Student: What is the target, and where does the binder sit?

Tutor: It is a DNA alkylation repair protein from Undibacterium, possibly a single domain of it. The site is mainly helical and lies largely near its N-terminus.

Student: Here are the sequences.
Target: MHPLIAQLDTALRPAADTQHAEKMSAYMQHQLHFLGIPTPARRALSIPFLRPYYRADFAEIQDIVLQLWGQHEREFHYCAIDLLGKARRYLPASALPFLLDLARQHAWWDSVDGLADVAGDLIRLQRQDQPQVLSQIEQAVQHPSFWIRRIAMLHQCGWRAETDSERLFRFALTLAPEQEFFIRKAIGWALRDYARHAPQEVAQFLHLHGTQLSALSRREAAKHLPVVI
Starting binder, an 80-residue minibinder: SDAELVRKANNQLAQEVEKALEEYEKTGDLEGLIKSLVKAVKKYIKEVSKVSLSWYQQESLGAFDVDDPKATIKEALAGV

Predicted starting complex, target first:
């Protein structure tokens, strides 16, 4: 067992709170188990122990993350995502398949979206030198798991001017026939995010193709646009 | 307002954590570090329990982390 696992367990356990754990579990529709530690407190307790590993070799980060992911309580999974996020500029392109495989385990929207953010940054930073990351995300939009398809839809969130709008709109149309709530929300959220940078481009997309989207996706995508039908 | 009280509590927690880390750098006392961090966290939790904001709304106001933006976690928790 990597020594960081025991260190984090020792640091977090004294702050566990049964009432907060129940509130967190209920909010996540009882899909997950919690110690009951809110994010600012979790980070105050964990970051001092995570910091030495921000630039560790990927093999060591991968070992740590897998052992944290094997823990019962969700706060350890959040620590793993925090480590991956802090290390993201130093992760190799081979980390992308690892992130996608991790996202399928203990999957719920909180971890999937956290990993989507890391994967998106990795792709954005490395797509020119390691173009296989683009091929991998193109495959992900057709993956049998809708959690992986959600990552594909969300991977450009926050990219602003760096967004490949052709890929964004094509993924939205590819996923548009799906009935899954988490996919419909992802389409709407990704389009809304890009609309903050390029509102006219999203408005034109919705004008031309909006009837192919669910009502939920259209309303979310247009939330900050001046005219919505 | 409740949002301002939570932001103040977050800032105070960040300051107490940095003080504990500076002391640890001088002493090397790991047990002392953990005790100081737990004390700071329990004080933080007590302060944020005074507001009427839900747990989820408090998460959206940001967290202690001088190295990472709070907005990313807010968006992930709001994704449902």
């Amino acid at each position: 067992m990597h020594p960081l696992i025991a260190q984090l367990d020792t640091a977090l356990r004294p702050a566990a709170d049964t009432q907060h754990a129940e509130k967190m579990s209920a909010y996540m529709q009882h899909q997950l188990h919690f110690l009951g530690i809110p994010t600012p407190a979790r980070r105050a307790l964990s970051i001092p122990f995570l910091r030495p590993y921000y630039r560790a070799d990927f093999a060591e980060i991968q070992d740590i993350v897998l052992q944290l992911w094997g823990q019962h309580e969700r706060e350890f999974h959040y620590c793993a995502i925090d480590l991956l996020g802090k290390a993201r500029r130093y992760l190799p392109a081979s980390a992308l398949p690892f992130l996608l495989d991790l996202a399928r385990q203990h999957a719920w929207w909180d971890s999937v979206d956290g990993l989507a953010d890391v994967a998106g940054d990795l792709i954005r930073l490395q797509r020119q030198d390691q173009p296989q990351v683009l091929s991998q995300i193109e495959q992900a939009v057709q993956h049998p798991s809708f959690w992986i398809r959600r990552i594909a839809m969300l991977h450009q969130c926050g990219w602003r001017a760096e967004t490949d709008s052709e890929r964004l709109f094509r993924f939205a149309l590819t996923l548009a026939p799906e009935q899954e709530f988490f996919i419909r929300k992802a389409i709407g959220w990704a389009l809304r995010d890009y609309a903050r940078h390029a509102p006219q481009e999203v408005a034109q997309f919705l004008h031309l193709h909006g009837t192919q989207l669910s009502a939920l996706s259209r309303r979310e995508a247009a939330k900050h646009l001046p005219v919505v039908i | 307002s409740d949002a301002e009280l939570v932001r103040k509590a977050n800032n105070q927690l960040a300051q107490e954590v940095e003080k504990a880390l500076e002391e640890y750098e001088k002493t090397g006392d790991l047990e002392g570090l953990i005790k100081s961090l737990v004390k700071a966290v329990k004080k933080y939790i007590k302060e944020v329990s005074k507001v009427s904001l839900s747990w989820y709304q408090q998460e959206s106001l940001g967290a202690f982390d001088v190295d990472d933006p709070k907005a990313t976690i807010k968006e992930a928790l709001a994704g449902v």

Where do the results come from?

Tutor: Every structure and outcome here is a computer prediction, not a measurement.

Student: What does L13M+I45R do?

Tutor: It ranks higher and becomes the parent. In binder helix 2, I45 only rested against target P38. R45 keeps that contact, forms a salt bridge with target D17, and hydrogen bonds to the backbone of target A15 and G36. Arginine suits such acidic and carbonyl groups. In helix 1, M13 adds target A41 to leucine's partners, P40 and A44. Either change could contribute.

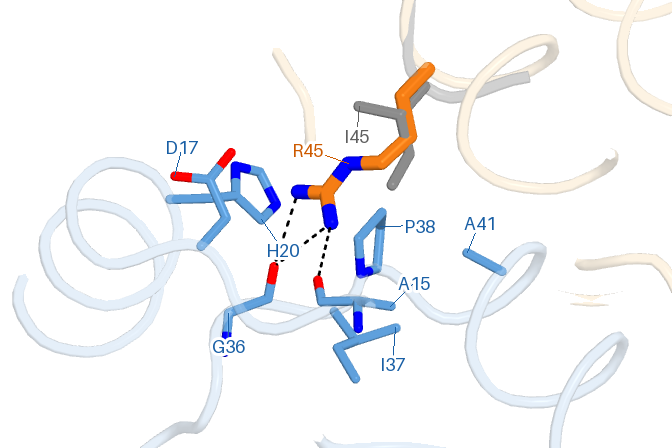
Binder I45R, with the old side chain in gray, the new in orange, and target residues including A15, D17, G36 and P38 in blue. Each close-up shows one of several predicted models, with close polar atoms joined by dashes; the text counts only contacts that most of the models share.

Student: And D67V+L77N?

Tutor: This candidate falls far behind in the prediction. The binder's loop residue D67 paired with target R51 and K86 and hydrogen bonded to Y54, which valine cannot do. In helix 4, L77 grazed target W189, while N77 meets Y27 as the binder moves. Losing the charge pairs may be the cost.

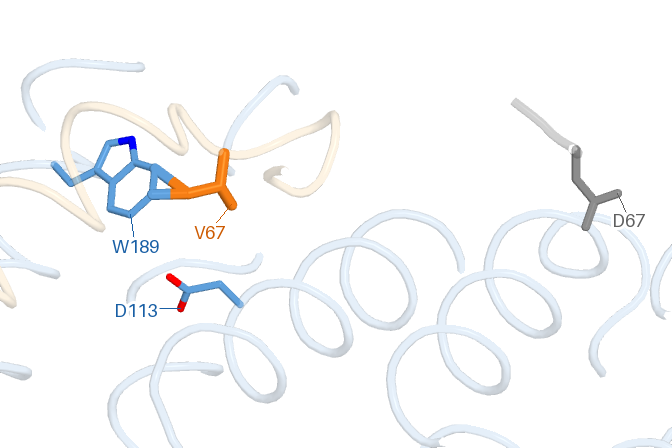
Binder D67V with target D113 and W189, the old binder overlaid on the new pose.

Student: How about V41A+A63I?

Tutor: It ranks much lower. In binder helix 2, V41 touched target A41 and L45, but alanine reaches only L45. Binder loop residue 63 goes from brushing target T39 and R43 to meeting W109, in a different binding arrangement. Less hydrophobic filling or added loop bulk could be responsible.

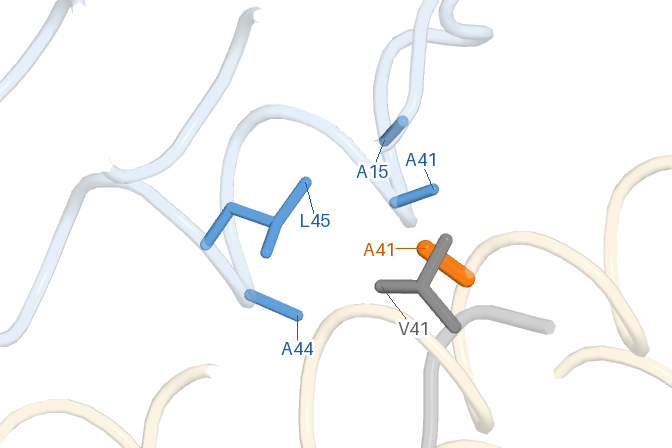
Binder V41A beside target A15, A41, A44 and L45.

Student: What happens with E59Q+A63L+A78G?

Tutor: It is predicted to be strongly deleterious. In binder helix 3, E59 hydrogen bonded to target T39, including its backbone. Q59 loses those bonds and lies against target P38, while binder L63 settles on T39. Binder position 78 trades a faint contact with target W189 for one with K185, and glycine may loosen helix 4. I suspect the lost hydrogen bonds matter.

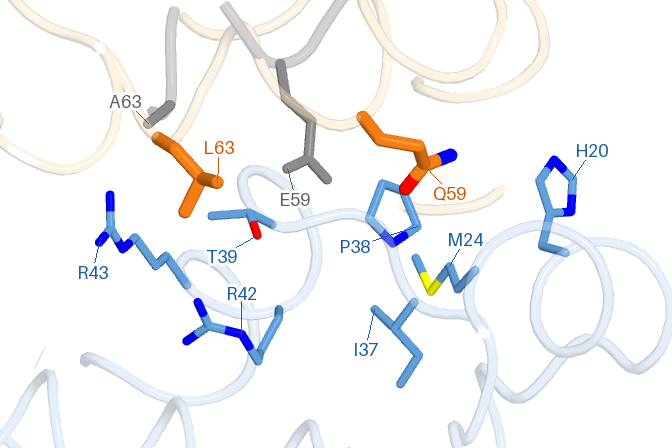
Binder E59Q and A63L near target P38, T39 and R43.

Student: What about M13L+G62S?

Tutor: It comes out ahead in the prediction and is the new parent. Binder position 13 returns to leucine, keeping target P40 and A44 but releasing A41. Binder G62 had no lasting partner, whereas S62 grazes target P40. The contacts hardly explain the gain, though serine might steady the loop. Since the methionine is dispensable here, I45R looks the likelier source of the earlier improvement.

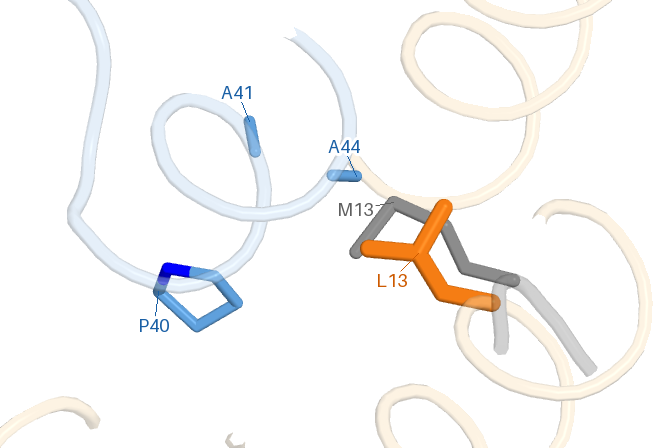
Binder M13L against target P40, A41 and A44.

Student: And L13I+L21A?

Tutor: That is expected to reduce affinity sharply. Both sit in binder helix 1. I13 keeps target A44 but loses P40, and A21 gives up leucine's contact with target P48. The binder moves, apparently with less nonpolar surface holding this helix against the prolines.

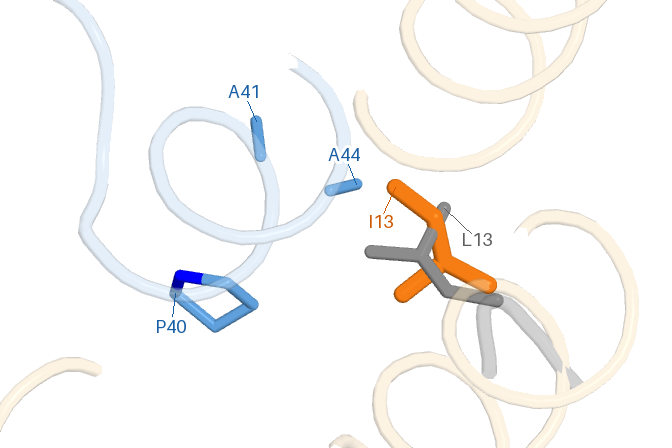
Binder L13I with target P40, A41 and A44.

Student: How does V17A+L30E+V51A fare?

Tutor: It is predicted to be beneficial, so all three changes carry forward. In binder helix 2, E30 retains leucine's contact with target F49 and adds a hydrogen bond to Q7, a plausible source of the gain. In helix 1, A17 only brushes target A44, where valine sat firmly. Binder loop position 51 has no stable partner either way. As the binder resettles, its I34 reaches target T10 and its L77 meets W109.

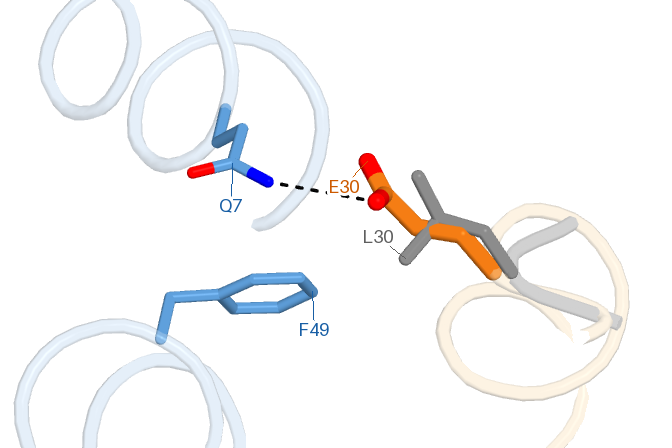
Binder L30E with target Q7 and F49.

Student: What does A76M+L77H bring?

Tutor: It is predicted to be about neutral, and the parent stays. In binder helix 4, A76 skimmed target W189, while M76 lies against F181 and F182. H77 gives up leucine's contact with target W109 and just grazes Y27. One hydrophobic contact may offset the loss of another.

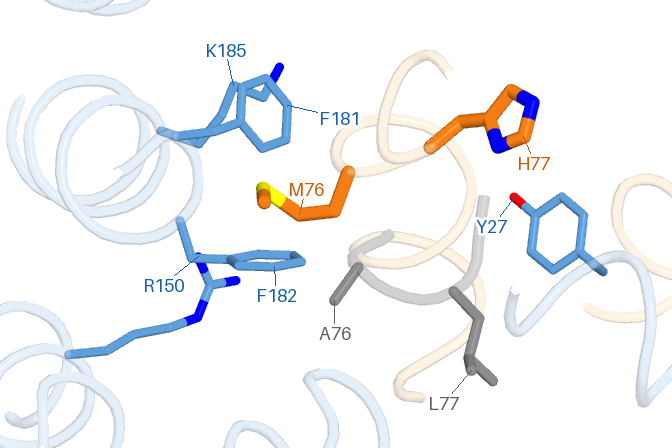
Binder A76M and L77H near target Y27, F181 and F182, the old binder overlaid on the new pose.

Student: And I34M+W55T+K70R?

Tutor: It ranks far lower. In binder helix 3, W55 spread across target H20, K23, M24 and Y27, and the small threonine holds none of them. Binder M34 keeps target A11 and F49 but loses T10, while position 70 moves from skimming target D117 to touching Y27. Removing the broad tryptophan ring is my main suspect, although it is not the only change.

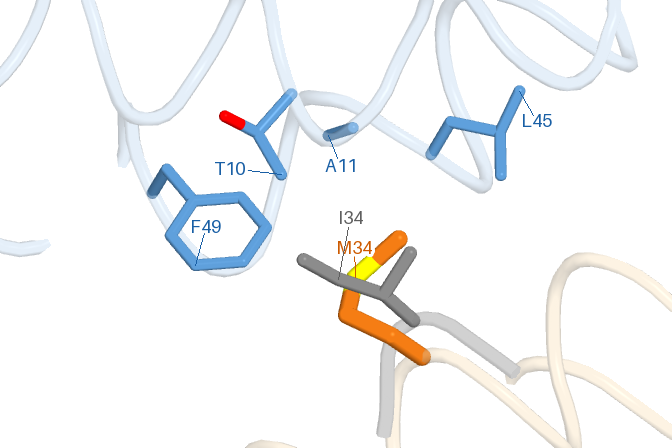
Binder I34M among target T10, A11, L45 and F49.

Student: What about L13R+R45S+S62T?

Tutor: This is predicted to be highly deleterious, and the binder cannot be placed reliably, so there are no new contacts to read. Binder L13 and S62 both touched target P40. Arginine would bring charge to that nonpolar spot, and threonine extra bulk. Binder S45 is probably too short for arginine's bonds to target A15, D17 and G36.

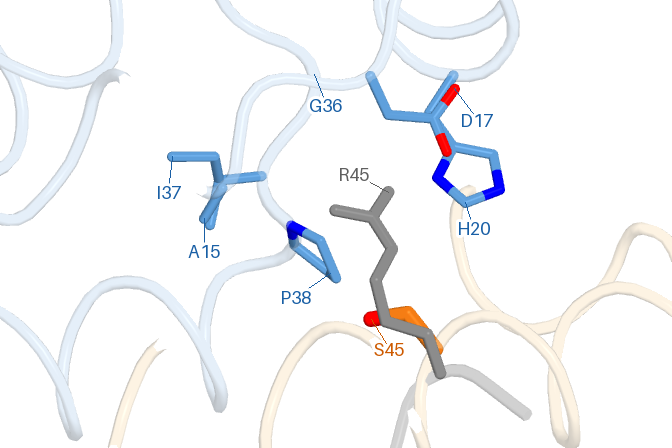
Binder R45S with target A15, D17, G36 and P38.

Student: How does L37W+V80W do?

Tutor: It also ends up far behind in the prediction, with no dependable placement. In helix 2, binder L37 lay against target L45, while the terminal V80 only brushed target Q29. Tryptophan may be too large for the helix-to-helix contact, but that is an inference.

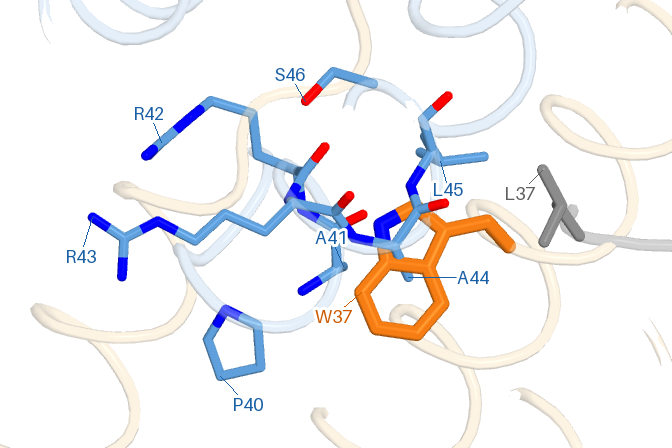
Binder L37W near target A44, L45 and S46, the variant overlaid on the parent's pose.

Student: And E59Q+K70N?

Tutor: It is expected to reduce affinity. Binder Q59 still hydrogen bonds to target T39, but no longer to its backbone. Binder N70 loses lysine's faint contact with target D117. Both candidates carrying Q59 lose that backbone bond, suggesting that a carboxylate is the better acceptor here.

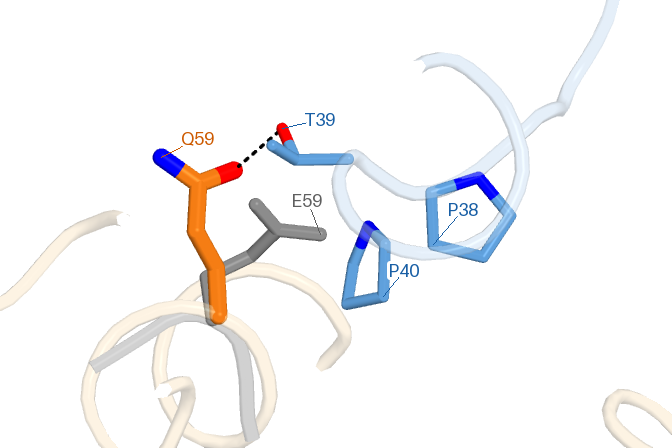
Binder E59Q beside target P38, T39 and P40.

Student: What happens with A17V+L33I?

Tutor: It ranks about level with the parent, which is kept. Binder V17 regains firm contact with target A44, and in helix 2 position 33 switches from target F49 to P48. Modest hydrophobic swaps seem tolerated here, and shrinking position 17 was probably not essential to the earlier gain.

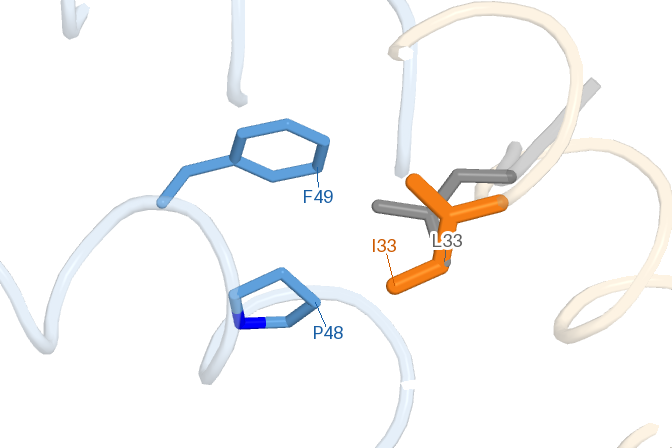
Binder L33I with target P48 and F49.

Student: How about V41L+W55L?

Tutor: It comes out behind in the prediction. Binder L41 keeps target A41 but leaves L45 for A15 and P38, and binder E30 loses its bond to target Q7 as the binder moves. Binder L55, like threonine before it, holds none of tryptophan's partners, so hydrophobicity alone seems insufficient there.

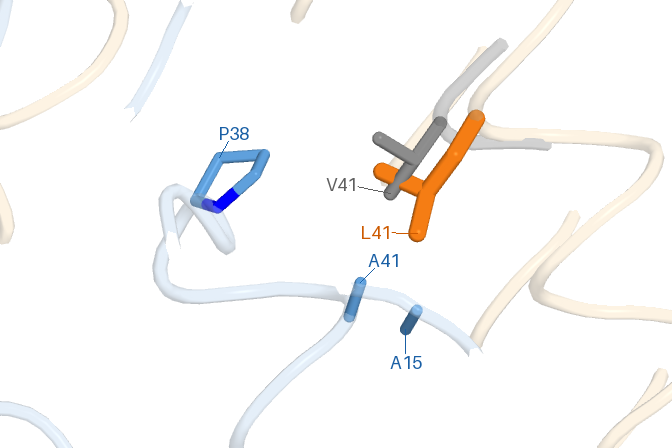
Binder V41L with target A15, P38 and A41, the old binder overlaid on the new pose.

Student: And E59L+I73V+E75R?

Tutor: It ranks lower. Binder L59 touches target P40 but cannot make glutamate's hydrogen bonds to T39, and binder W55 slips off target H20 and M24. Positions 73 and 75 in helix 4 have no persistent target contact before or after, which points toward position 59 without proving it.

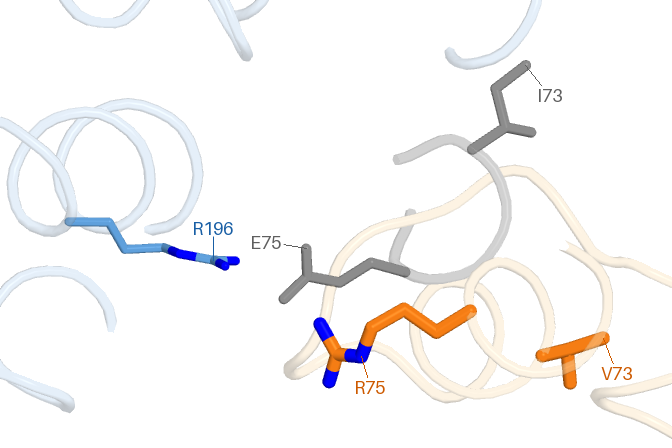
Binder E75R and I73V with target R196, the old binder overlaid on the new pose.

Student: Which design is best overall?

Tutor: The one carrying V17A+L30E+I45R+V51A+G62S. It ranks far higher than the start, and its interface is confidently predicted.
Final binder: SDAELVRKANNQLAQEAEKALEEYEKTGDEEGLIKSLVKAVKKYRKEVSKASLSWYQQESLSAFDVDDPKATIKEALAGV

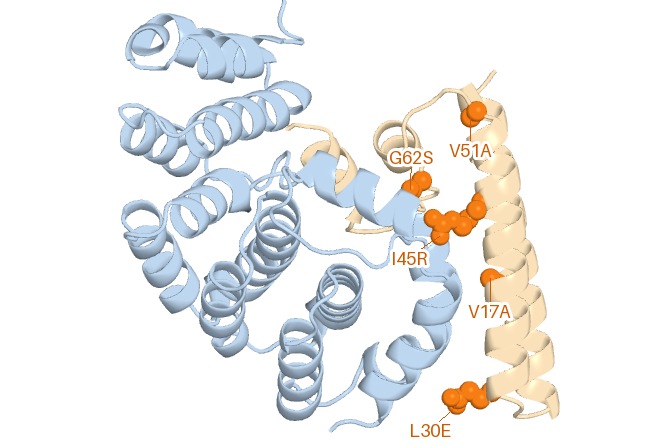
The final complex, with the target in pale blue, the binder in pale orange, and side chains that differ from the start as orange spheres.

Student: So what does this target want from a binder?

Tutor: The predictions favor medium-sized hydrophobic side chains along the target's nonpolar surface from P40 to F49, supplied by binder L13, L21, L33, I34, L37 and V41. Around them, they favor polar anchors: binder R45 for target D17 and nearby backbone carbonyls, E59 for target T39, and E30 for target Q7. They also favor a broad aromatic, binder W55, over target H20, K23, M24 and Y27.

They disfavor shrinking binder W55 or R45, replacing E59, resizing V41, or putting charge at 13 or great bulk at 37. Binder positions 17, 33 and 76 appear more forgiving. Because every candidate combines changes, these preferences are inferences, best supported at 41, 55 and 59, where different replacements all accompany a lower rank.